# Editing an antibody Fv against a bacterial ABM domain-containing protein

The target was a bacterial ABM domain-containing protein, or possibly one domain of it: MLSIRPLDPVVPIHQQLQCSESPVVLVNLFTVDQDDIPDLLRAWELDANWMKLRAGYISTQLHQAIGGSSMFLNYAVWESVERFREAFSHPDFANALGRYPSSALAMPHLFTKVAVPNICTV

The starting Fv, with its heavy chain (HC) and light chain (LC) each numbered sequentially, was: VH: QVQLVQSGAEVKKPGASVKVSCKASGYDFEDHALNWMRQAPGQGLEWMGWINPFFGITKYADKFQGRVTFTLDTSISTAYMELSRLRSDDTAVYYCAREVDRHTLKSYWGQGTLVTVSS VL: DVVMTQSPLSLPVTLGQPASISCRSSQSPLGSRGNILRHWYLQKPGQSPQLLIYKVSNRGSGVPDRFSGSGSGTDFTLKISRVEAEDVGVYYCMQEEDGILTFGQGTKLEIK

Backbone model:
């Protein structure tokens, strides 16, 4: 079953879920045993197929760490914190947790765009 | 060393509720979900459900849906199982258990808690 | 619902002789997208259940090599090459499907 810890223990994601930001980016970092990567990818596929049908879902992209690392980065975009909160509060979300291998750990956190002059825009 | 230590035996009357505790030590409590099982006298094991420390997300077996509640107190590394509207056929030993460690191939079960329901 | 069927349910064995317990799942793993794992547990008298075999054939920690598991599809088997007095107890097969656990009825092993 998937284990989940805050990426930021000072301001954990459950506090962020009380905010009213729109749009919002989910960054979810995974660690997993090397031998369990196929099971992680299968579980993530089923998880993502369910998530893409939720109201307020915009996009997702899974990234694999390089250099023999067994870490993964999911970058997902949602219309709002509220829509994201509704999706993971859905009773059927529990089914996604049970599909992951026991070595899988997720560290999610929510972000918004920041404008930096001459570098990036919101 | 991983340990799961459960609360003591309880005697209850039909219609009451019981709350069994499971205190974990020897690992990071937030890293693993806990399963609850029961075993009626002379009978086999029956899965009741699990609780994940992430927001206390739960899955209940259909048979227990609506009568059982799992909760956590992460500050003391303790899980709870509450079963309501008790009947005589709820007499059983109740177990908490963690997932098998895939690398060490060790299982971790509490010692069990006898709940007796009699008038 | 998945049903796990064990045979036999009672197994008297002479000390030093082999024993075999079979388990059949009502669910075929073939073509399933679900993560299906199959295990064996031993509950010795007065004790909590303990892992005996993980994922069909992998012995749990501290389990003697006289215990072996095998199987494919819906059928899997636990074998004890030579039964010892310490092997007395109830043997359970169990299926894990995406975090949902289903136990067999149990097989009580006794020395006759």
């Amino acid at each position: 079953m998937l284990s989940i810890r805050p990426l930021d223990p000072v301001v954990p994601i459950h506090q962020q879920l009380q905010c009213s930001e729109s749009p919002v980016v989910l960054v979810n970092l995974f660690t997993v045993d090397q031998d369990d990567i196929p099971d992680l990818l299968r579980a993530w596929e089923l998880d993502a197929n369910w998530m893409k049908l939720r109201a307020g879902y915009i996009s997702t992209q899974l990234h694999q760490a390089i250099g023999g690392s067994s870490m993964f980065l999911n970058y997902a975009v949602w219309e709002s914190v509220e829509r994201f909160r509704e999706a993971f509060s859905h009773p059927d979300f529990a089914n996604a947790l049970g599909r992951y291998p026991s070595s899988a750990l997720a560290m999610p956190h929510l972000f918004t765009k920041v404008a930096v002059p001459n570098i990036c825009t919101v | 060393q991983v340990q799961l230590v459960q609360s003591g035996a309880e005697v209850k009357k039909p219609g009451a509720s019981v709350k069994v505790s499971c205190k974990a030590s020897g690992y990071d409590f937030e890293d693993h979900a806990l399963n609850w099982m029961r075993q009626a006298p002379g009978q086999g094991l029956e899965w009741m459900g699990w609780i994940n420390p992430f927001f206390g997300i739960t899955k209940y077996a259909d048979k227990f849906q609506g009568r059982v509640t799992f909760t956590l107190d992460t500050s003391i590394s303790t899980a709870y199982m509450e079963l309501s509207r008790l009947r005589s056929d709820d007499t059983a030993v109740y177990y908490c258990a963690r997932e098998v460690d895939r690398h060490t191939l060790k299982s971790y079960w509490g010692q069990g808690t006898l709940v007796t329901v009699s008038s | 619902d998945v049903v796990m069927t064990q045979s036999p349910l009672s197994l008297p064995v002479t000390l030093g002789q082999p024993a075999s317990i079979s388990c059949r799942s009502s669910q075929s793993p073939l073509g399933s997208r679900g993560n299906i794992l199959r295990h064996w547990y031993l509950q010795k008298p007065g004790q909590s259940p303990q892992l005996l075999i993980y994922k069909v054939s992998n012995r749990g920690s501290g389990v003697p090599d006289r215990f072996s598991g095998s199987g494919s599809g819906t059928d899997f088997t636990l074998k004890i090459s030579r039964v010892e007095a310490e092997d007395v107890g109830v043997y359970y097969c169990m299926q894990e499907e995406d975090g949902i656990l289903t136990f067999g009825q149990g097989t009580k092993l006794e020395i006759k």

All structures and binding effects described here came from computation rather than experiment.

Step 1. HC A33R in CDR-H1 and HC F54L in CDR-H2 together increased predicted affinity over the starting design. The arginine packed against target M1, as the alanine had. The phenylalanine had touched target I4 and F88, whereas the leucine lay against target I4, R5 and P6 and made a backbone hydrogen bond to target H14. The pose shifted: HC F55 gained packing with target I4, I13 and P108, while HC D31 lost its bonds to target S3 and R5. The smaller leucine may have let the loop settle differently, although neither edit was tested alone. Both were carried forward.

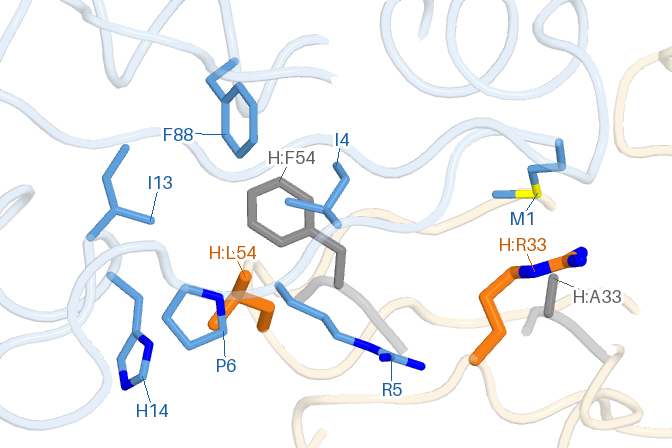
HC F54L and A33R are shown near target M1, I4, R5, P6, H14 and F88, with old side chains gray, new ones orange and target residues blue. Each close-up shows one of several predicted models, with close polar atoms joined by dashes; some don't hold up in repeat predictions, and the text doesn't count them.

Step 2. With LC L37I in CDR-L1 and LC D98S in CDR-L3, the design underperformed the running best in silico. Isoleucine preserved the contact with target S102, and serine rested on target G98, where aspartate had only grazed target G98 and R99. Elsewhere, HC I57 lost its packing against target F88 and L97, a hydrophobic loss that may explain the decline. The pair was discarded.

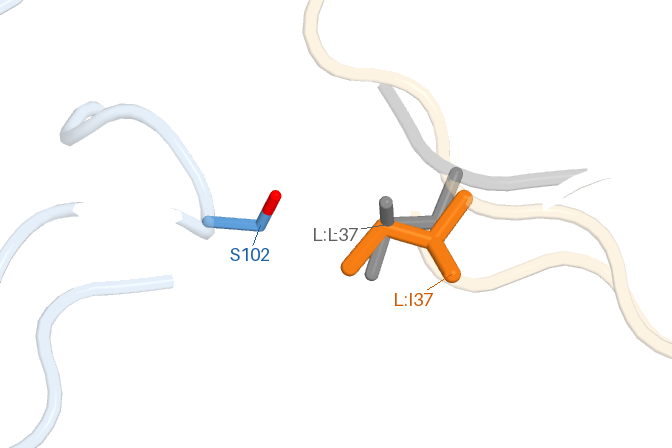
LC L37I is shown beside target S102.

Step 3. LC G34M in CDR-L1 and LC E96R in CDR-L3 greatly reduced predicted binding. The glycine backbone had formed hydrogen bonds with target D39 and S102, and the glutamate had just reached target M1. The variant could not be placed reliably on the target, so its contacts offered no explanation. Neither edit was kept.

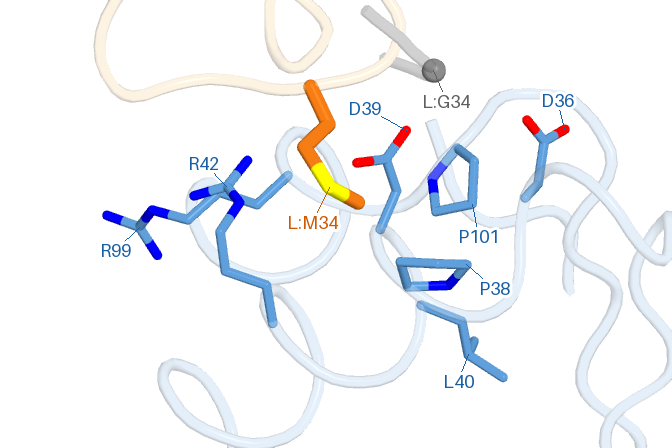
LC G34M is laid onto the earlier design's pose, near target D36, D39, R42, R99 and P101.

Step 4. HC F55L, a single edit in CDR-H2, was predicted to stabilize the complex. Phenylalanine had contacted target I4, I13, L17, F88 and P108. Leucine retained only target I4 and F88, and neighboring HC L54 lost its backbone hydrogen bond to target H14. These losses did not account for the gain, though a smaller, more flexible hydrophobic side chain may have fitted the patch with less strain. The variant became the running best.

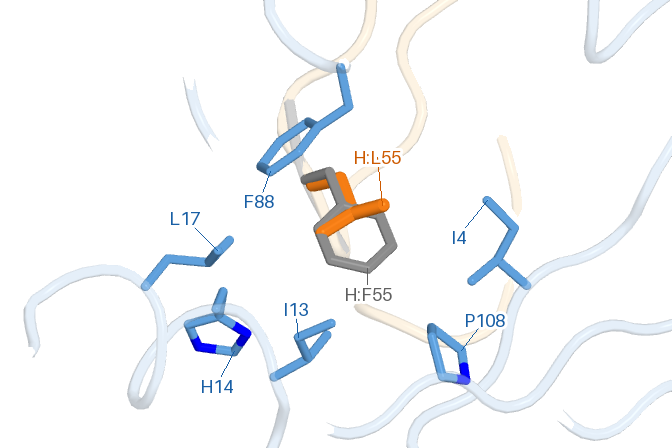
HC F55L is shown among target I4, I13, H14, L17, F88 and P108.

Step 5. When LC L37I was paired with the framework edit LC Y54V, predicted affinity decreased. Isoleucine again touched target S102, and neither residue at LC 54 made a lasting target contact. LC N35 gained packing against target P101, but LC G34 lost its backbone hydrogen bond to target D39, suggesting an indirect disturbance of CDR-L1. The running best stood.

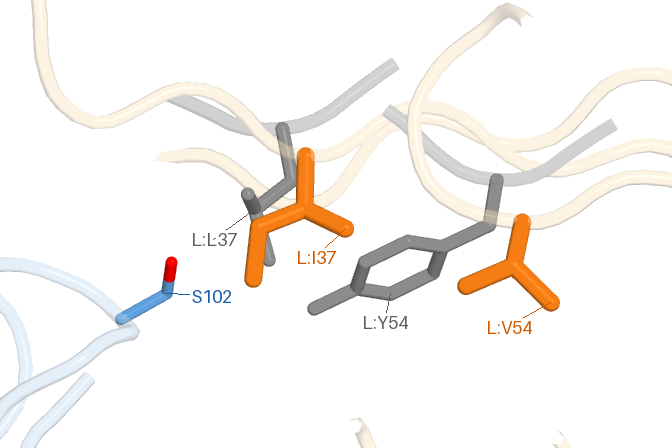
LC L37I and Y54V are shown with target S102.

Step 6. HC H32Y in CDR-H1 and HC N52V in CDR-H2 improved predicted binding. Histidine had only brushed target R5, and asparagine target I4, whereas their replacements packed against those residues. HC E99 also gained a hydrogen bond to target S3, and HC D101 a salt bridge with target R5. Tyrosine offers arginine a broad aromatic surface, and valine suits a nonpolar isoleucine, so either edit could have contributed. Both joined the running best.

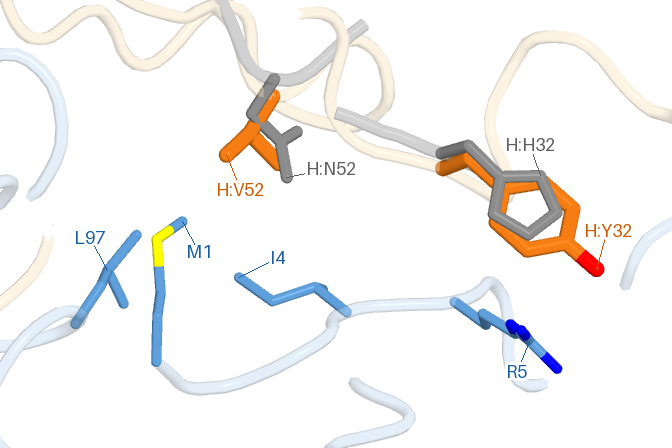
HC N52V and H32Y are shown with target M1, I4, R5 and L97.

Step 7. The combination of HC L54D and LC G34Q was predicted to destabilize the complex. Aspartate kept the leucine's contacts with target I4 and P6 but not those with target R5 and I13. Glutamine lay against target D39 without the glycine's backbone hydrogen bonds to target D39 and S102. Placing a charge on a nonpolar patch, losing those bonds, or both may have been costly. The edits were dropped.

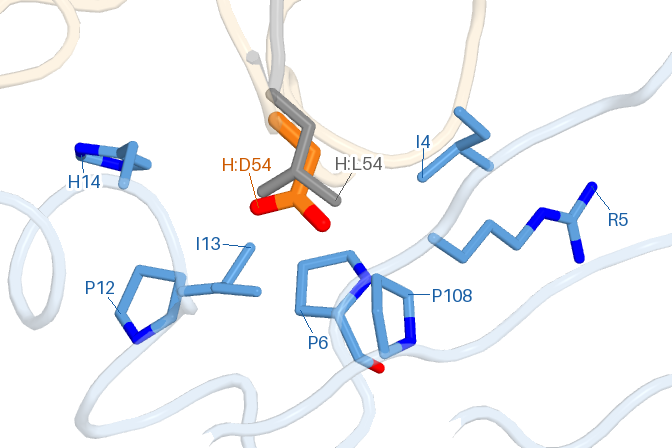
HC L54D is shown near target I4, R5, P6, I13 and H14.

Step 8. LC G31E in CDR-L1 left predicted binding essentially unchanged. Glycine had made no persistent target contact, and glutamate only skimmed target R42. The opposite charges formed no salt bridge, which may be why the edit mattered so little. It was not retained.

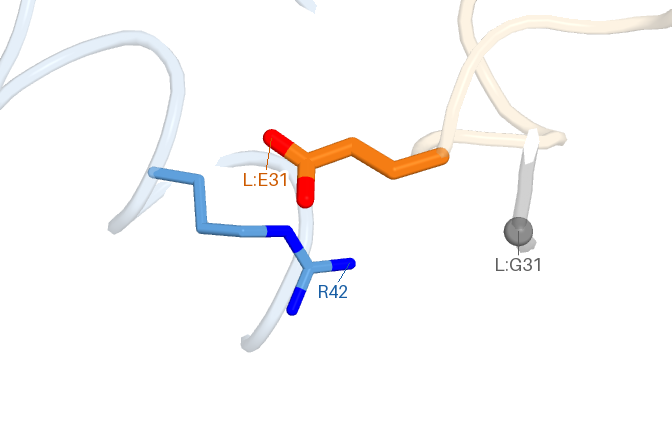
LC G31E is shown by target R42, with the old binder laid onto the new pose.

Step 9. A variant carrying LC G34R and LC D98L performed about as well as the running best in silico. Arginine replaced the glycine's backbone hydrogen bonds with a salt bridge to target D39, and leucine packed against target R99. LC N35 gained a hydrogen bond to the backbone of target R99, while HC E99 lost its bond to target S3. Gains and losses may have roughly cancelled, and the running best stayed in place.

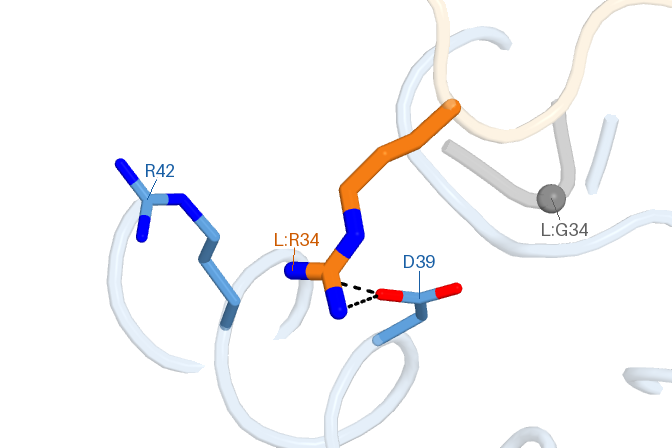
LC G34R is shown near target D39 and R42, with the old binder laid onto the new pose.

Step 10. After HC R33E and HC L55V, predicted affinity decreased. Glutamate still touched target M1, but the shorter valine reached only target F88 and gave up target I4. Target R5 also lost its packing with HC Y32 and its salt bridge with HC D101. Valine may have been too small to span the patch, or the charge reversal may have unsettled the nearby loops. Both edits were set aside.

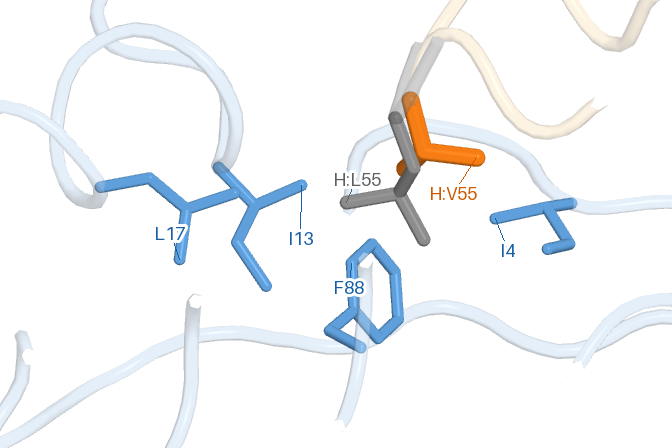
HC L55V is shown with target I4, I13, L17 and F88.

Step 11. HC V52W with LC G34Y was predicted to destabilize the complex severely. Tryptophan spread across target M1, L2, S3 and I4, where valine had met only the last of these. Tyrosine exchanged the glycine's backbone hydrogen bonds for packing against target R42, A43 and R99. Meanwhile, HC L55 lost target I4, and HC E99 lost its bond to target S3. The bulky rings may have displaced interactions worth more than those they added. Neither was carried forward.

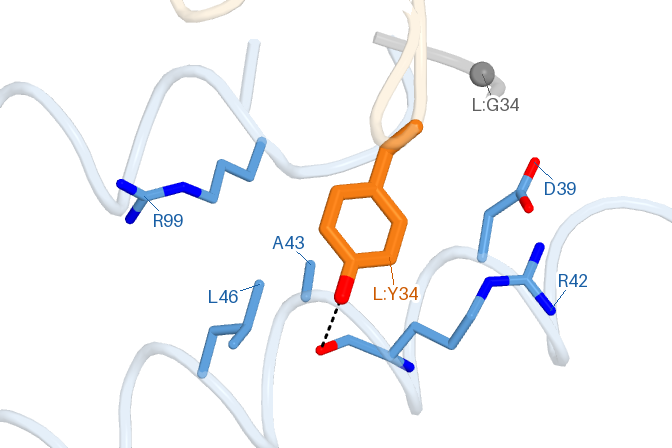
LC G34Y is shown near target D39, R42, A43 and R99, with the old binder laid onto the new pose.

Step 12. With HC Y32D and LC D98P, predicted binding was sharply reduced. The new aspartate formed a salt bridge with target R5 in place of the tyrosine's packing. Proline rested on target G98, and LC G34 lost a backbone hydrogen bond to target S102. The salt bridge may not have repaid the cost of shedding water and losing the ring, or proline may have strained CDR-L3. The pair was rejected.

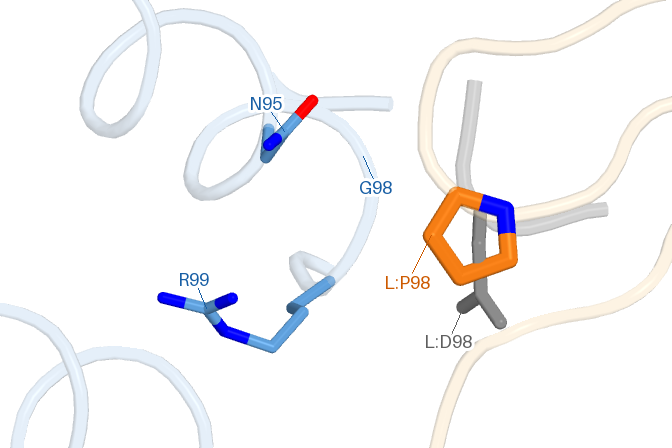
LC D98P is shown beside target N95, G98 and R99.

Step 13. The reversion HC R33A, combined with HC K59E in CDR-H2, underperformed the running best in silico by a wide margin. Alanine scarcely reached target M1, and glutamate lay against target A94 without the lysine's hydrogen bond to target N95. Despite some new contacts elsewhere, the salt bridge between HC D101 and target R5 disappeared, as did the backbone-to-backbone bond between LC G34 and target S102. Each edit removed a positive charge and could have disturbed these polar interactions. Neither was adopted.

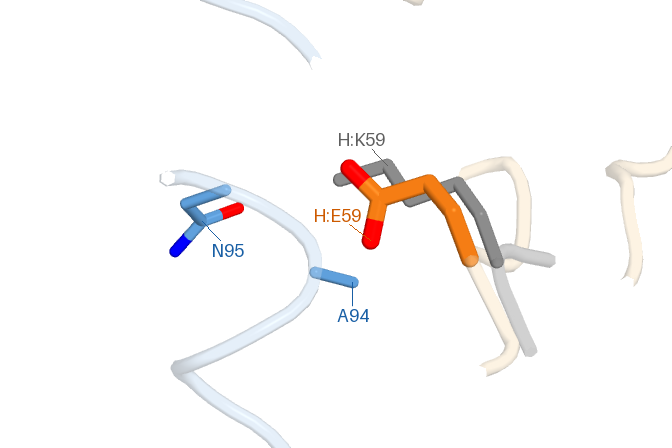
HC K59E is shown next to target A94 and N95.

Step 14. HC E30D in CDR-H1 and HC T58P in CDR-H2 made little difference to predicted affinity. Aspartate kept the hydrogen bond to target H14, while its packing moved from target P12 and H14 to target P6. Proline, like threonine, hardly touched target A94. The preserved bond and the marginal contact plausibly explained the tolerance. The edits were not taken up.

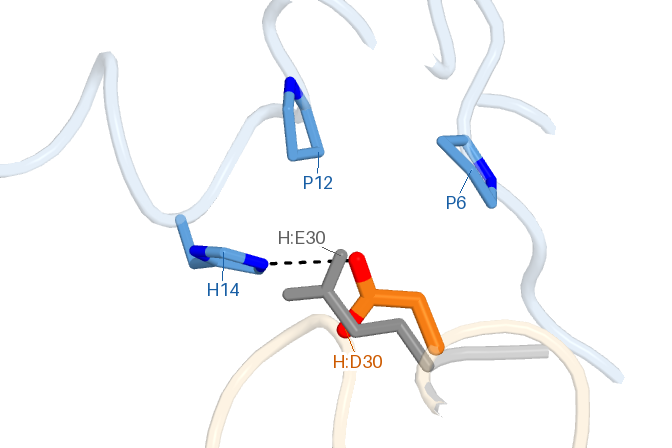
HC E30D is shown with target P6, P12 and H14.

The best design overall came from step 6. It carried HC H32Y, A33R, N52V, F54L and F55L with an unaltered LC, and it far outperformed the starting Fv in silico.

Final design: VH: QVQLVQSGAEVKKPGASVKVSCKASGYDFEDYRLNWMRQAPGQGLEWMGWIVPLLGITKYADKFQGRVTFTLDTSISTAYMELSRLRSDDTAVYYCAREVDRHTLKSYWGQGTLVTVSS VL: DVVMTQSPLSLPVTLGQPASISCRSSQSPLGSRGNILRHWYLQKPGQSPQLLIYKVSNRGSGVPDRFSGSGSGTDFTLKISRVEAEDVGVYYCMQEEDGILTFGQGTKLEIK

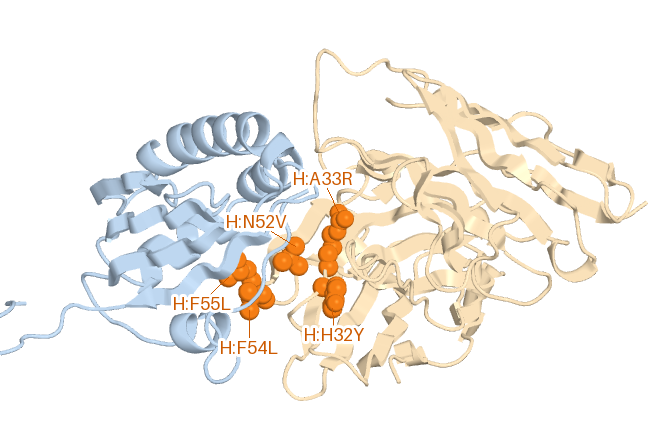
The whole final complex is shown with the target pale blue, the binder pale orange and the side chains that differ from the start as orange spheres.

Against this target, the predictions favored moderately sized aliphatic side chains in CDR-H2: HC V52, L54 and L55 around target I4, and HC I57 against target F88, F93, A94 and L97. Only leucine at HC 55 was shown to help on its own. The favored design held target M1 with HC R33 and W50, and target R5 with aromatic HC Y32 and acidic HC D101. Further polar links joined HC E30 to target H14, HC K59 to target N95, HC E99 to target S3 and HC R102 to target D33. At LC 34 the predictions favored keeping glycine, whose backbone bonded to target D39 and S102, although arginine was tolerated alongside LC D98L.

The choices to avoid, all inferred from paired edits, were acidic residues at HC 32, 33, 54 or 59, alanine at HC 33, tryptophan at HC 52, valine at HC 55, large uncharged residues at LC 34, isoleucine at LC 37, and serine or proline at LC 98.